Scientist: The target is the Hypervirulence associated protein TUDOR domain-containing protein from Dikarya: MPEDVKSKGGATIEKGDTVRAPYRGGKHEGQVEQIVTDEKQARNLDAKGASHAPAVVFHDQNNKKVAHKPETVTDVDKE

The starting nanobody, numbered sequentially along its chain, is: QLQLVESGGGLVQPGGSLRLSCEASGFDSSGSTRYWYRQAPGKQRELVAFIISNGNANYADSVKGRFTISRDNAKNTVYLQMNSLRPEDTAIYYCVTNDTSSSSGRDYWGKGTPVTVSS

This is the structural model for those sequences.
């Protein structure tokens, strides 16, 4: 049973991929640390942003831990 | 019971080296990202390095080229090799992980190991 999450462009996001997400006034970019598909886990994330599953978690270029919906994310390594 | 235990901290002269270890118990951390943070007195906590489950390592700019993070999944342990230490590396170093074996989404923090770099 696949637990794959798909990027904006339809790529399967995997841990370690470089991803980029839009942010007010710019973009967040970093390597995927967590892919959260459980709603309870997503609500309890220690990250700024999305609090619902599925969520993609990474540290951005300013070393902030952020979470984004997969459909808002570009998988730079695969697109 | 989930525990993270840091060790290897101490007092060292500038230019010296230390190797920190963080052993996790109570869960298998091989699928999780392992982090090192540090906090100096009166300063904000900062990310130092992390290693993703695929083995990719990431470093803060301030430690790049001097620190190396690694993991030994058989021992459920992550290491931070700290070379060319400077007084500004003085801090309490914390290991951190996410728990992928339960419904918790919270990061787990060790108690920290103090590192002092002083001439």
């Amino acid at each position: 049973m696949p637990e794959d999450v798909k990027s904006k462009g339809g790529a399967t996001i995997e841990k370690g991929d470089t991803v980029r997400a839009p942010y007010r006034g710019g973009k967040h970019e970093g390597q995927v640390e967590q892919i959260v598909t459980d709603e309870k886990q997503a609500r309890n994330l220690d990250a700024k942003g999305a609090s619902h599953a599925p969520a993609v978690v990474f540290h951005d270029q300013n070393n902030k831990k952020v979470a984004h919906k997969p459909e808002t994310v570009t998988d730079v390594d695969k697109e | 019971q989930l525990q993270l235990v840091e060790s290897g901290g101490g007092l060292v002269q500038p230019g010296g080296s230390l190797r920190l270890s963080c052993e996790a118990s109570g869960f298998d951390s091989s699928g999780s990202t392992r982090y090192w943070y540090r906090q100096a007195p009166g300063k904000q906590r900062e990310l130092v390095a992390f290693i993703i489950s695929n083995g990719n390592a990431n470093y803060a700019d301030s430690v790049k080229g001097r620190f190396t993070i690694s993991r030994d999944n058989a021992k459920n342990t992550v290491y931070l090799q700290m070379n060319s230490l400077r007084p500004e590396d003085t801090a309490i170093y914390y290991c951190v992980t996410n728990d992928t074996s339960s419904s918790s989404g919270r990061d787990y923090w060790g108690k920290g190991t103090p590192v002092t770099v002083s001439s």

All structures and binding outcomes here are computed predictions, untested by experiment.

The first mutant carries N56K, S102T and G105H. Binder Ser102 has a backbone hydrogen bond to target Gln41, while Asn56 and Gly105 only graze the target. What happens?

Colleague: Predicted affinity is essentially unchanged, so the starting design remains the current lead. Lys56 bonds to the backbone of target Gly16, and His105 lies against target Lys40, Gln41 and Asn44, but binder positions 102 and 103 lose their contacts. Gains and losses may cancel.

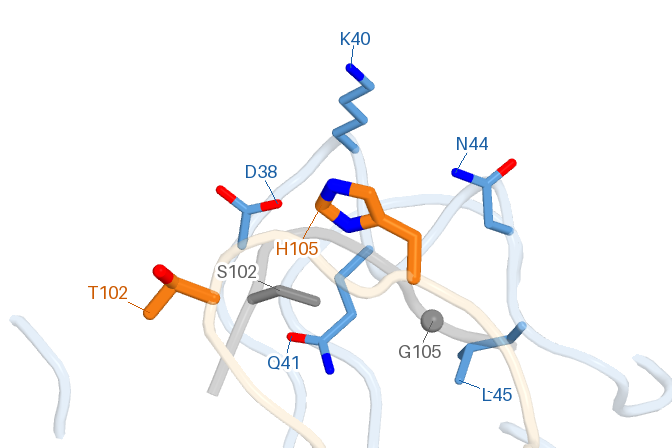
G105H and S102T near target Lys40, Gln41 and Asn44, with old side chains gray, new ones orange and target residues blue. The close-ups each come from a single predicted structure, whose polar contacts are dashed; the discussion ignores those that don't recur across predictions.

Scientist: What about T33I, Y35A and F50W? Binder Thr33 and Tyr35 hydrogen-bond to target Glu33, and Phe50 rests on target Glu33 and His59.

Colleague: Predicted affinity is lower, and no reliable binding pose emerges. Removing both hydroxyls that hold target Glu33 is a plausible cause.

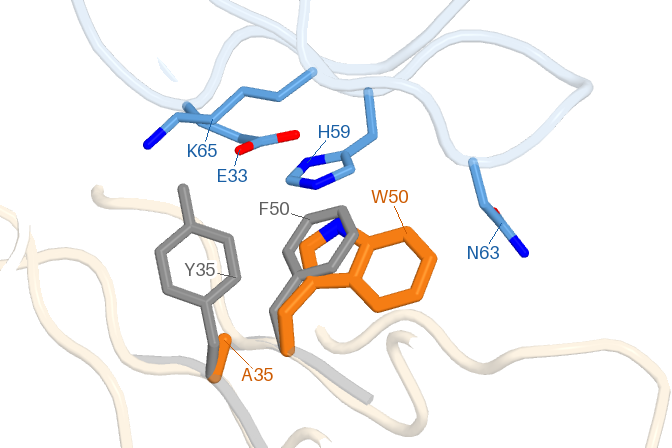
F50W and Y35A overlaid on the lead's pose, near target Glu33 and His59.

Scientist: Take S101R, S103G and R106E, all in CDR3. Ser101 has no lasting contact, Ser103 meets target Lys40 and bonds backbone to backbone with Gln41, and Arg106 skims target Asn44 and Asp46.

Colleague: That is a poorer predicted binder, with an uncertain placement. Glu106 might be repelled by target Asp46.

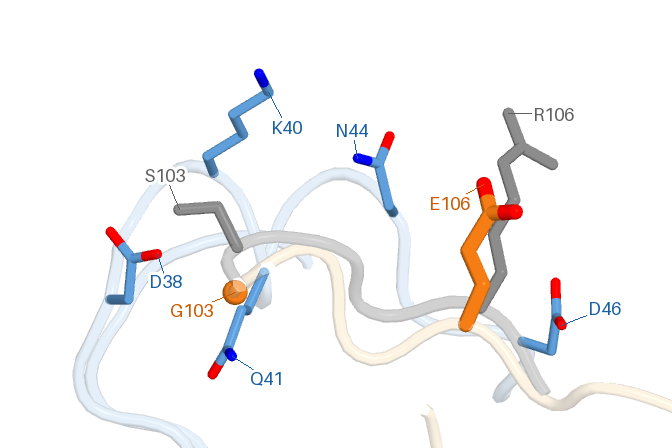
S103G and R106E overlaid on the lead's pose, near target Gln41 and Asp46.

Scientist: And S53K, N98I and S102K? Ser53 brushes target Lys15, Asn98 hydrogen-bonds to target Gln34, and Ser102 to target Gln41.

Colleague: These are predicted to weaken binding and leave the pose unresolved. Isoleucine cannot keep asparagine's hydrogen bond, and Lys53 may repel target Lys15.

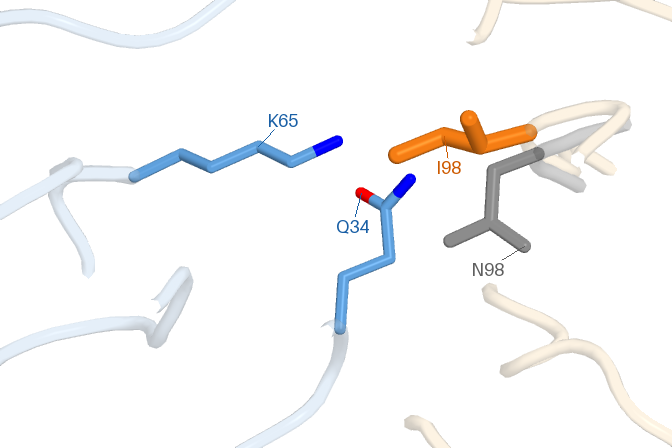
N98I overlaid on the lead's pose, near target Gln34 and Lys65.

Scientist: How do F50H, N56F and S103F fare? Phe50 covers target Glu33 and His59, Asn56 grazes target Gly16 and Gln31, and Ser103 adjoins target Lys40 and Gln41.

Colleague: Predicted affinity is lower. No trustworthy contacts explain it, though two new phenyl rings may suit these polar patches poorly.

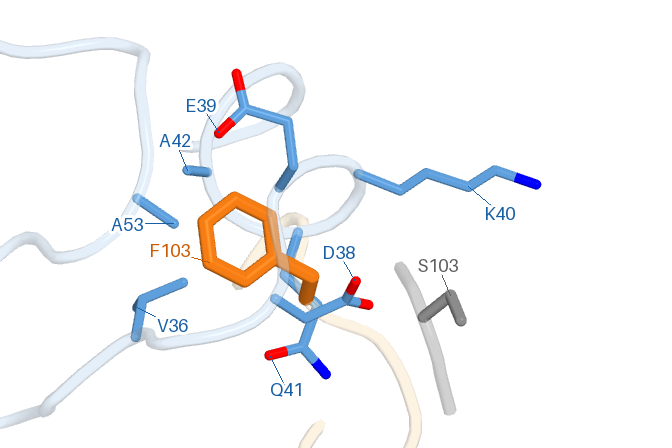
S103F overlaid on the lead's pose, near target Lys40 and Gln41.

Scientist: F50T, I52V and N54L all fall in CDR2. Phe50 sits on target Glu33 and His59, Ile52 on target Lys15, Gly16 and Gln31, and Asn54 just reaches that lysine and glycine.

Colleague: The mutant is a poorer predicted binder with no settled pose. Shrinking two packing side chains together may remove too much contact surface.

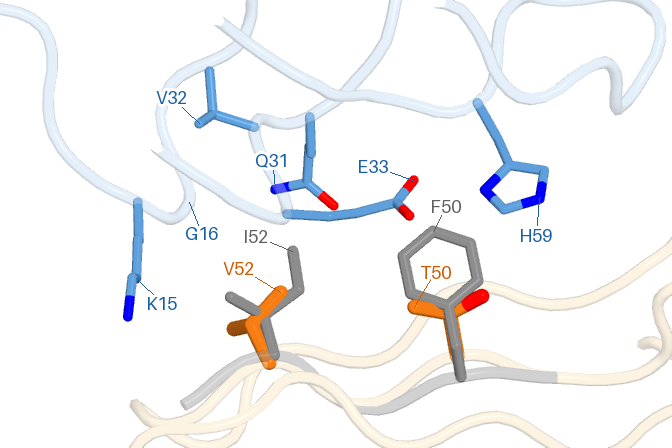
I52V and F50T overlaid on the lead's pose, near target Lys15, Gln31 and Glu33.

Scientist: What of N98R, S102I and S103R, which replace the binder residues bonding to target Gln34 and Gln41?

Colleague: They are predicted to weaken binding. The pose is doubtful, but two long arginines could be hard to fit where small polar residues sit.

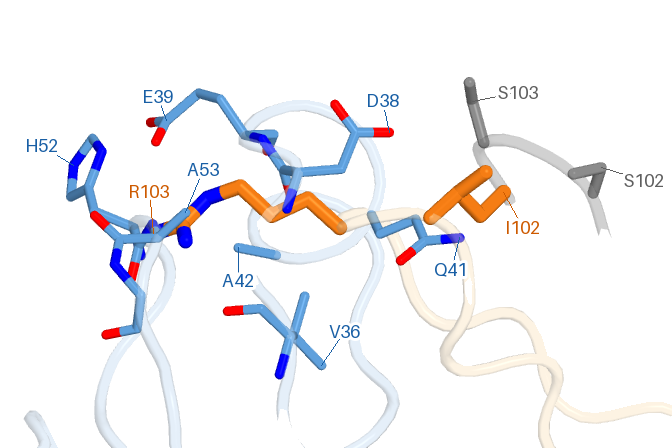
S103R and S102I overlaid on the lead's pose, near target Asp38, Glu39 and Gln41.

Scientist: Consider G31S with R106E. In CDR1, the Gly31 backbone bonds to target Lys15, while Arg106 in CDR3 lightly touches target Asn44 and Asp46.

Colleague: Predicted affinity is lower, without a dependable pose. Both mutants containing R106E lose ground, which fits repulsion from target Asp46, although neither isolates that edit.

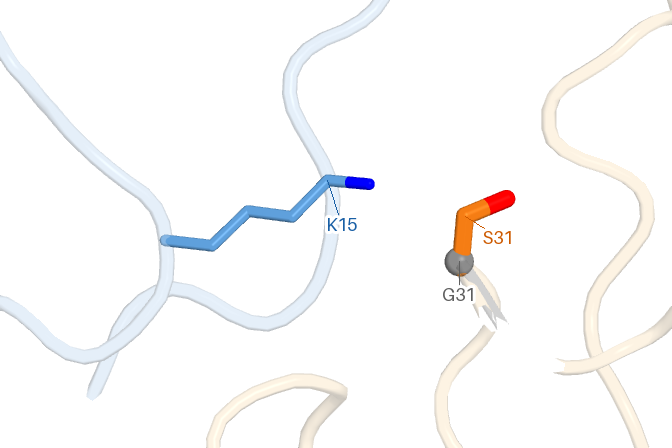
G31S overlaid on the lead's pose, near target Lys15.

Scientist: And D99T, S103I and S104N? Binder Asp99 and Ser104 hardly reach target Gln41, whereas Ser103 bonds to its backbone.

Colleague: This makes a poorer predicted binder whose position is unclear. Perhaps branched isoleucine distorts the loop, but the other edits could matter too.

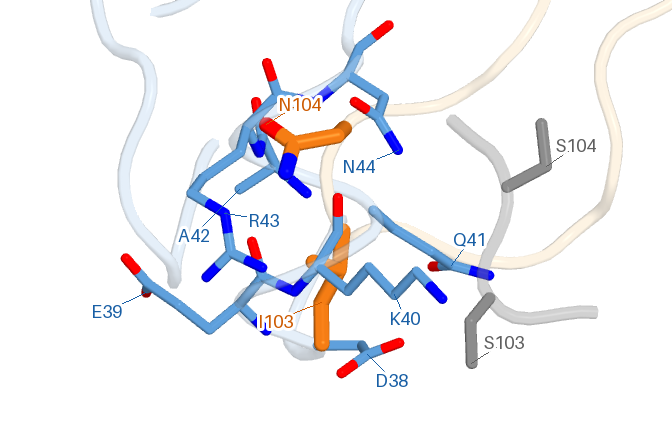
S103I and S104N overlaid on the lead's pose, near target Lys40, Gln41 and Asn44.

Scientist: What do T33H and G105T do? Thr33 bonds to the backbone of target Glu33, and Gly105 skims target Gln41, Asn44, Leu45 and Asp46.

Colleague: The pair is predicted to weaken binding, with no convincing pose. Histidine may not reproduce threonine's short hydrogen-bonding reach.

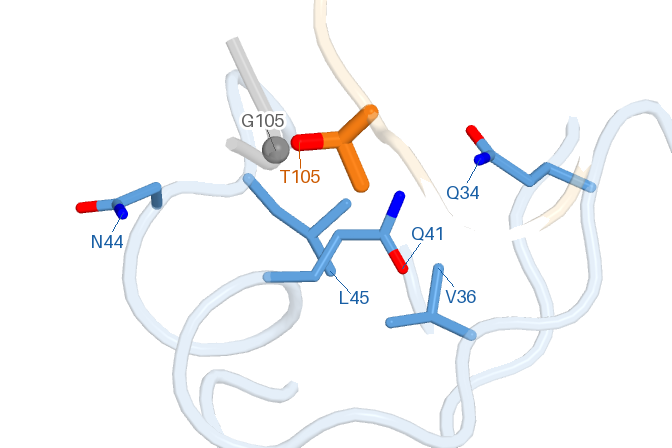
G105T near target Gln41, Asn44 and Leu45.

Scientist: Now take N56K, N98M and S103G. Asn56 grazes target Gly16 and Gln31, Asn98 bonds to target Gln34, and Ser103 holds target Lys40 and Gln41.

Colleague: Predicted affinity is higher, and this becomes the current lead. Lys56 bonds to the backbone of target Gly16, and Met98 nestles against target Gln34, Leu45 and Val57. Binder positions 102 and 103 give up their bonds to target Gln41, but Thr100 gains one, and Ser104 bonds to target Asn44. Flexible methionine may reach nonpolar surface that asparagine cannot, though no edit earns the credit alone.

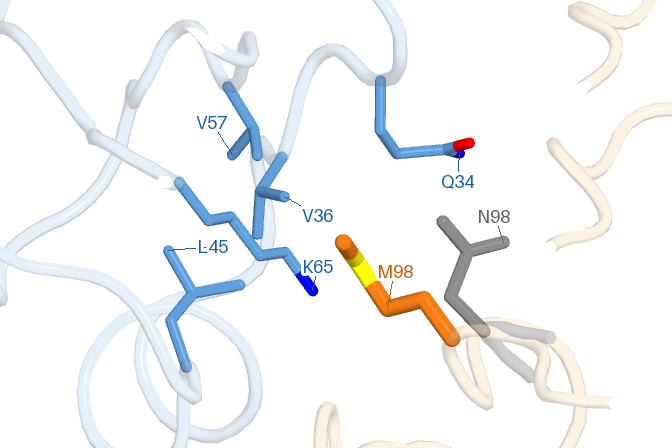
N98M near target Gln34, Leu45 and Val57.

Scientist: What about R34M and I52V? Binder Arg34 has no stable target contact, and Ile52 now leans on target Lys15, Gly16, Gln31 and Glu33.

Colleague: It is a better predicted binder, so both edits join the current lead. Val52 keeps only target Lys15. Met98 trades target Leu45 for Val36 and Arg106 settles against target Asn44, while Tyr35 slips off target His59 and Leu47 off target Asn63. These mixed shifts do not clearly explain the gain.

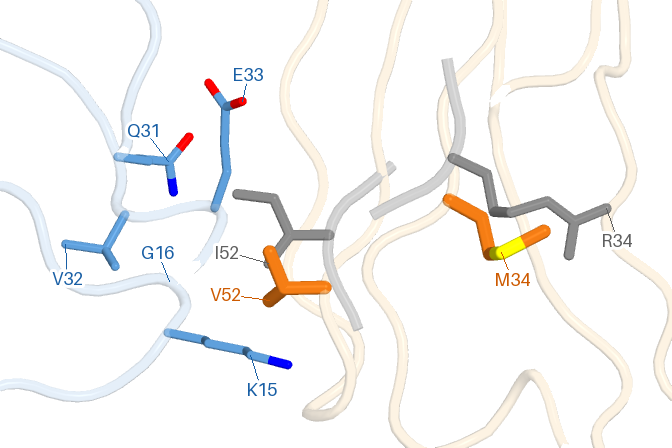
I52V and R34M with target Lys15, Gly16 and Gln31.

Scientist: How about Y35N and N58T? Tyr35 presses against and hydrogen-bonds to target Glu33, and Asn58 bonds to target Gln31.

Colleague: Predicted affinity is much lower, and the binder cannot be reliably placed. Asn35 is probably too short to stand in for tyrosine.

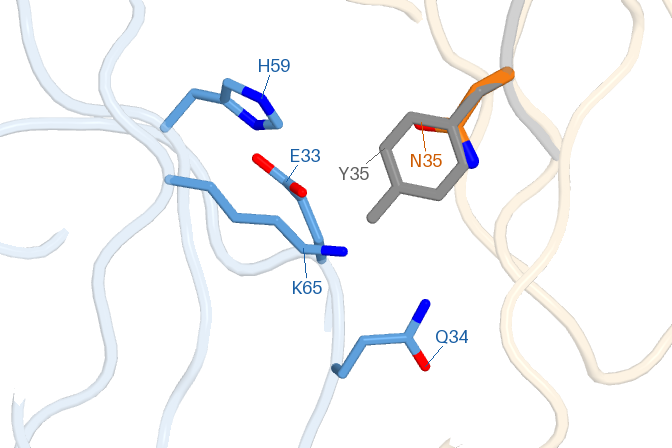
Y35N overlaid on the lead's pose, near target Glu33 and His59.

Scientist: Suppose Y35N and N58T come with T100G, where Thr100 now only brushes target Gln41?

Colleague: That too is a far poorer predicted binder than the current lead, with no clear pose. Extra loop flexibility apparently cannot compensate for the other two edits.

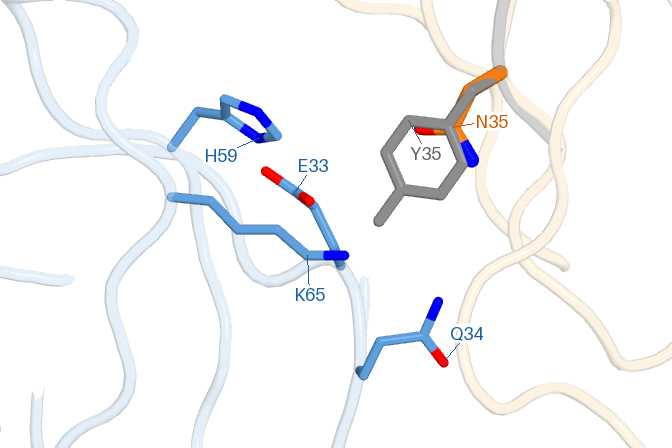
Y35N overlaid on the lead's pose, near target Glu33, Gln34 and Lys65.

Scientist: And S29F with N58T? Binder Ser29, in CDR1, makes no persistent contact, and Asn58 has its bond to target Gln31.

Colleague: The pair is predicted to strengthen binding and enters the current lead. Phe29 has no steady contact either, and Thr58 loses the bond, though Phe50 now reaches target Gln31. The contacts leave the gain largely unexplained. Since N58T is tolerated here, Y35N looks the likelier cause of the two preceding losses.

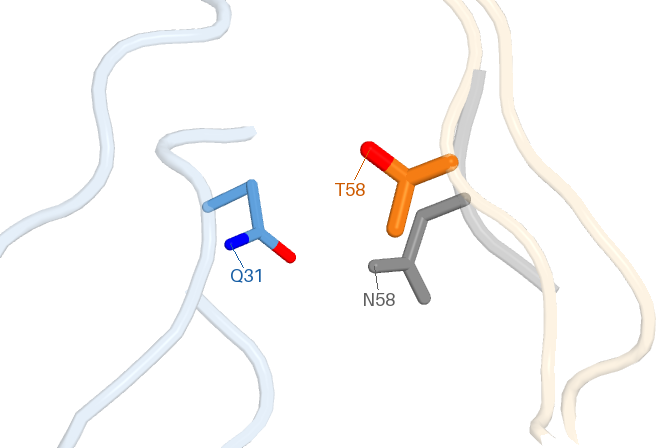
N58T beside target Gln31.

Scientist: What follows from G103S and S104D? Binder Gly103 and Ser104 both sit loosely by Gln41 and Asn44 on the target's helix.

Colleague: Predicted affinity is far lower, with the pose undetermined. The loop may now depend on glycine's flexibility, or aspartate may be unwelcome near target Glu39.

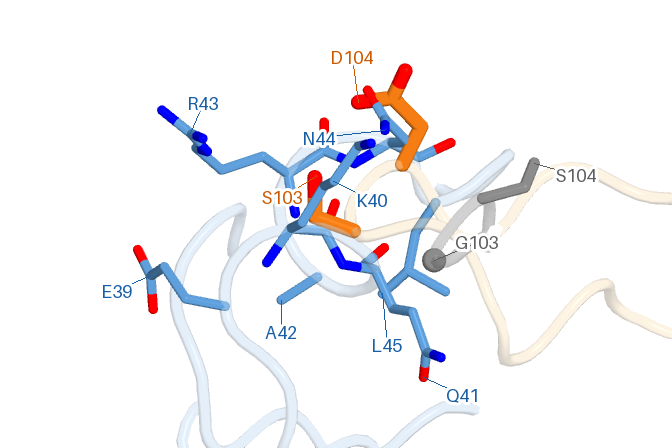
G103S and S104D overlaid on the lead's pose, near target Glu39, Gln41 and Asn44.

Scientist: Consider S53R and M98D. Ser53 grazes target Lys15, and Met98 lies across target Gln34 and Val36.

Colleague: They are predicted to weaken binding greatly, and no credible pose appears. Aspartate would put a charge on partly nonpolar surface, and Arg53 may repel target Lys15.

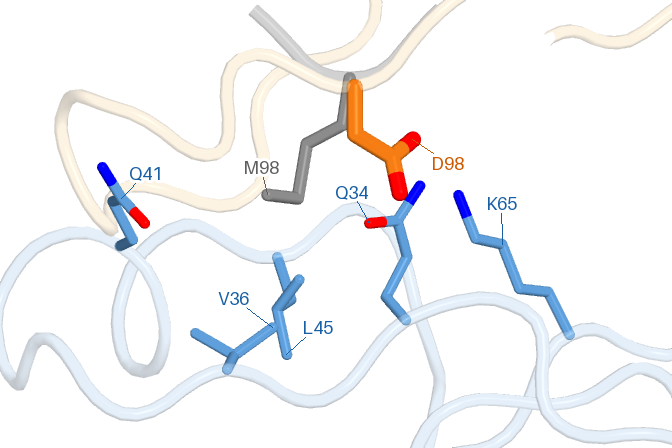
M98D overlaid on the lead's pose, near target Gln34 and Val36.

Scientist: What about F50H, S53E and G105W? Phe50 rests on target Gln31 and Glu33, Ser53 is just within reach of target Lys15, and Gly105 skims the target around Gln41 and Asp46.

Colleague: This is a much poorer predicted binder. Glu53 forms a salt bridge with target Lys15 and Trp105 meets target Gln41, but binder Gly31 and Asn54 lose their hydrogen bonds to that lysine. His50 keeps only target Glu33, and Met98 shifts from target Val36 to Gln41. The new contacts seem to displace more useful ones.

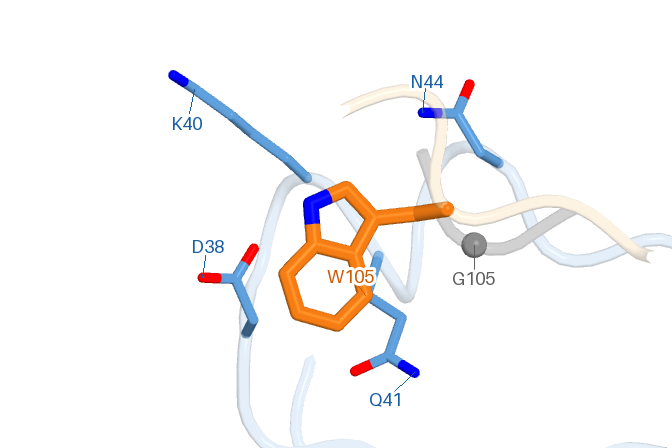
G105W near target Lys40, Gln41 and Asn44.

Scientist: How do Y35R, G103R and S104N fare? Binder Tyr35 lies against target Glu33 and hydrogen-bonds to it, while Gly103 and Ser104 only brush target Gln41 and Asn44.

Colleague: Predicted affinity is much lower, and no reliable pose emerges. Arginine's charge might seem to suit target Glu33, yet every mutant lacking binder Tyr35 loses ground, which suggests that the ring and hydroxyl matter more. A long Arg103 may also crowd the loop against the target's helix.

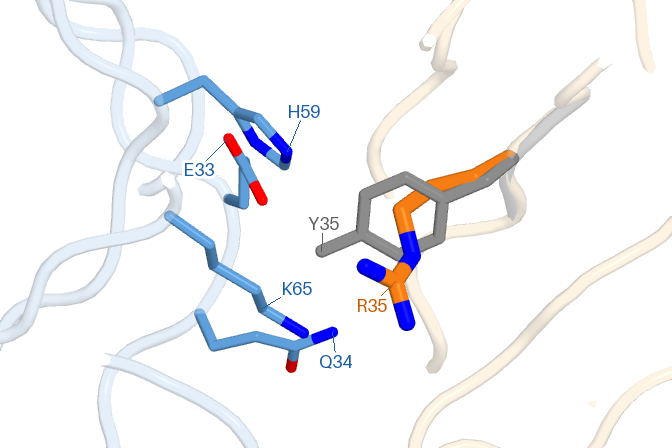
Y35R overlaid on the lead's pose, near target Glu33, His59 and Lys65.

Scientist: Which design is best overall?

Colleague: The current lead, carrying S29F, R34M, I52V, N56K, N58T, N98M and S103G. Its predicted affinity is far higher than the starting design's, although its modelled interface is only moderately confident.

Its sequence is: QLQLVESGGGLVQPGGSLRLSCEASGFDFSGSTMYWYRQAPGKQRELVAFIVSNGKATYADSVKGRFTISRDNAKNTVYLQMNSLRPEDTAIYYCVTMDTSSGSGRDYWGKGTPVTVSS

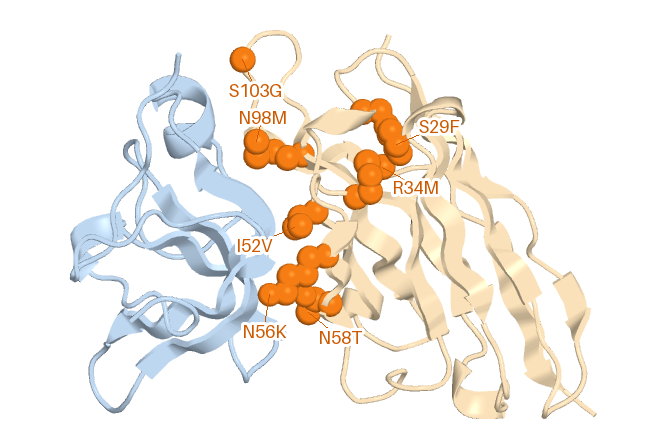
The whole final complex, with the target pale blue, the binder pale orange and side chains that differ from the start as orange spheres.

Scientist: So what does this target want from a binder?

Colleague: The predictions favor hydroxyl-bearing Thr33 and Tyr35 bonding to target Glu33, with Phe50 alongside and framework Tyr37 and Leu47 holding target His59. At binder position 98, they favor a flexible, nonpolar side chain over target Gln34 and Val36.

On one flank, binder Gly31, Val52 and Asn54 surround target Lys15, and Lys56 reaches target Gly16. On the other, Thr100 meets target Gln41, Arg106 forms a salt bridge with target Asp46, and Asp107 forms one with target Lys65. A small residue seems to suit binder position 103.

The predictions argue against replacing binder Tyr35 or Phe50, and against charge at 98, bulk at 103 or an acid at 106. Because the edits always come in groups, each of these preferences is an inference.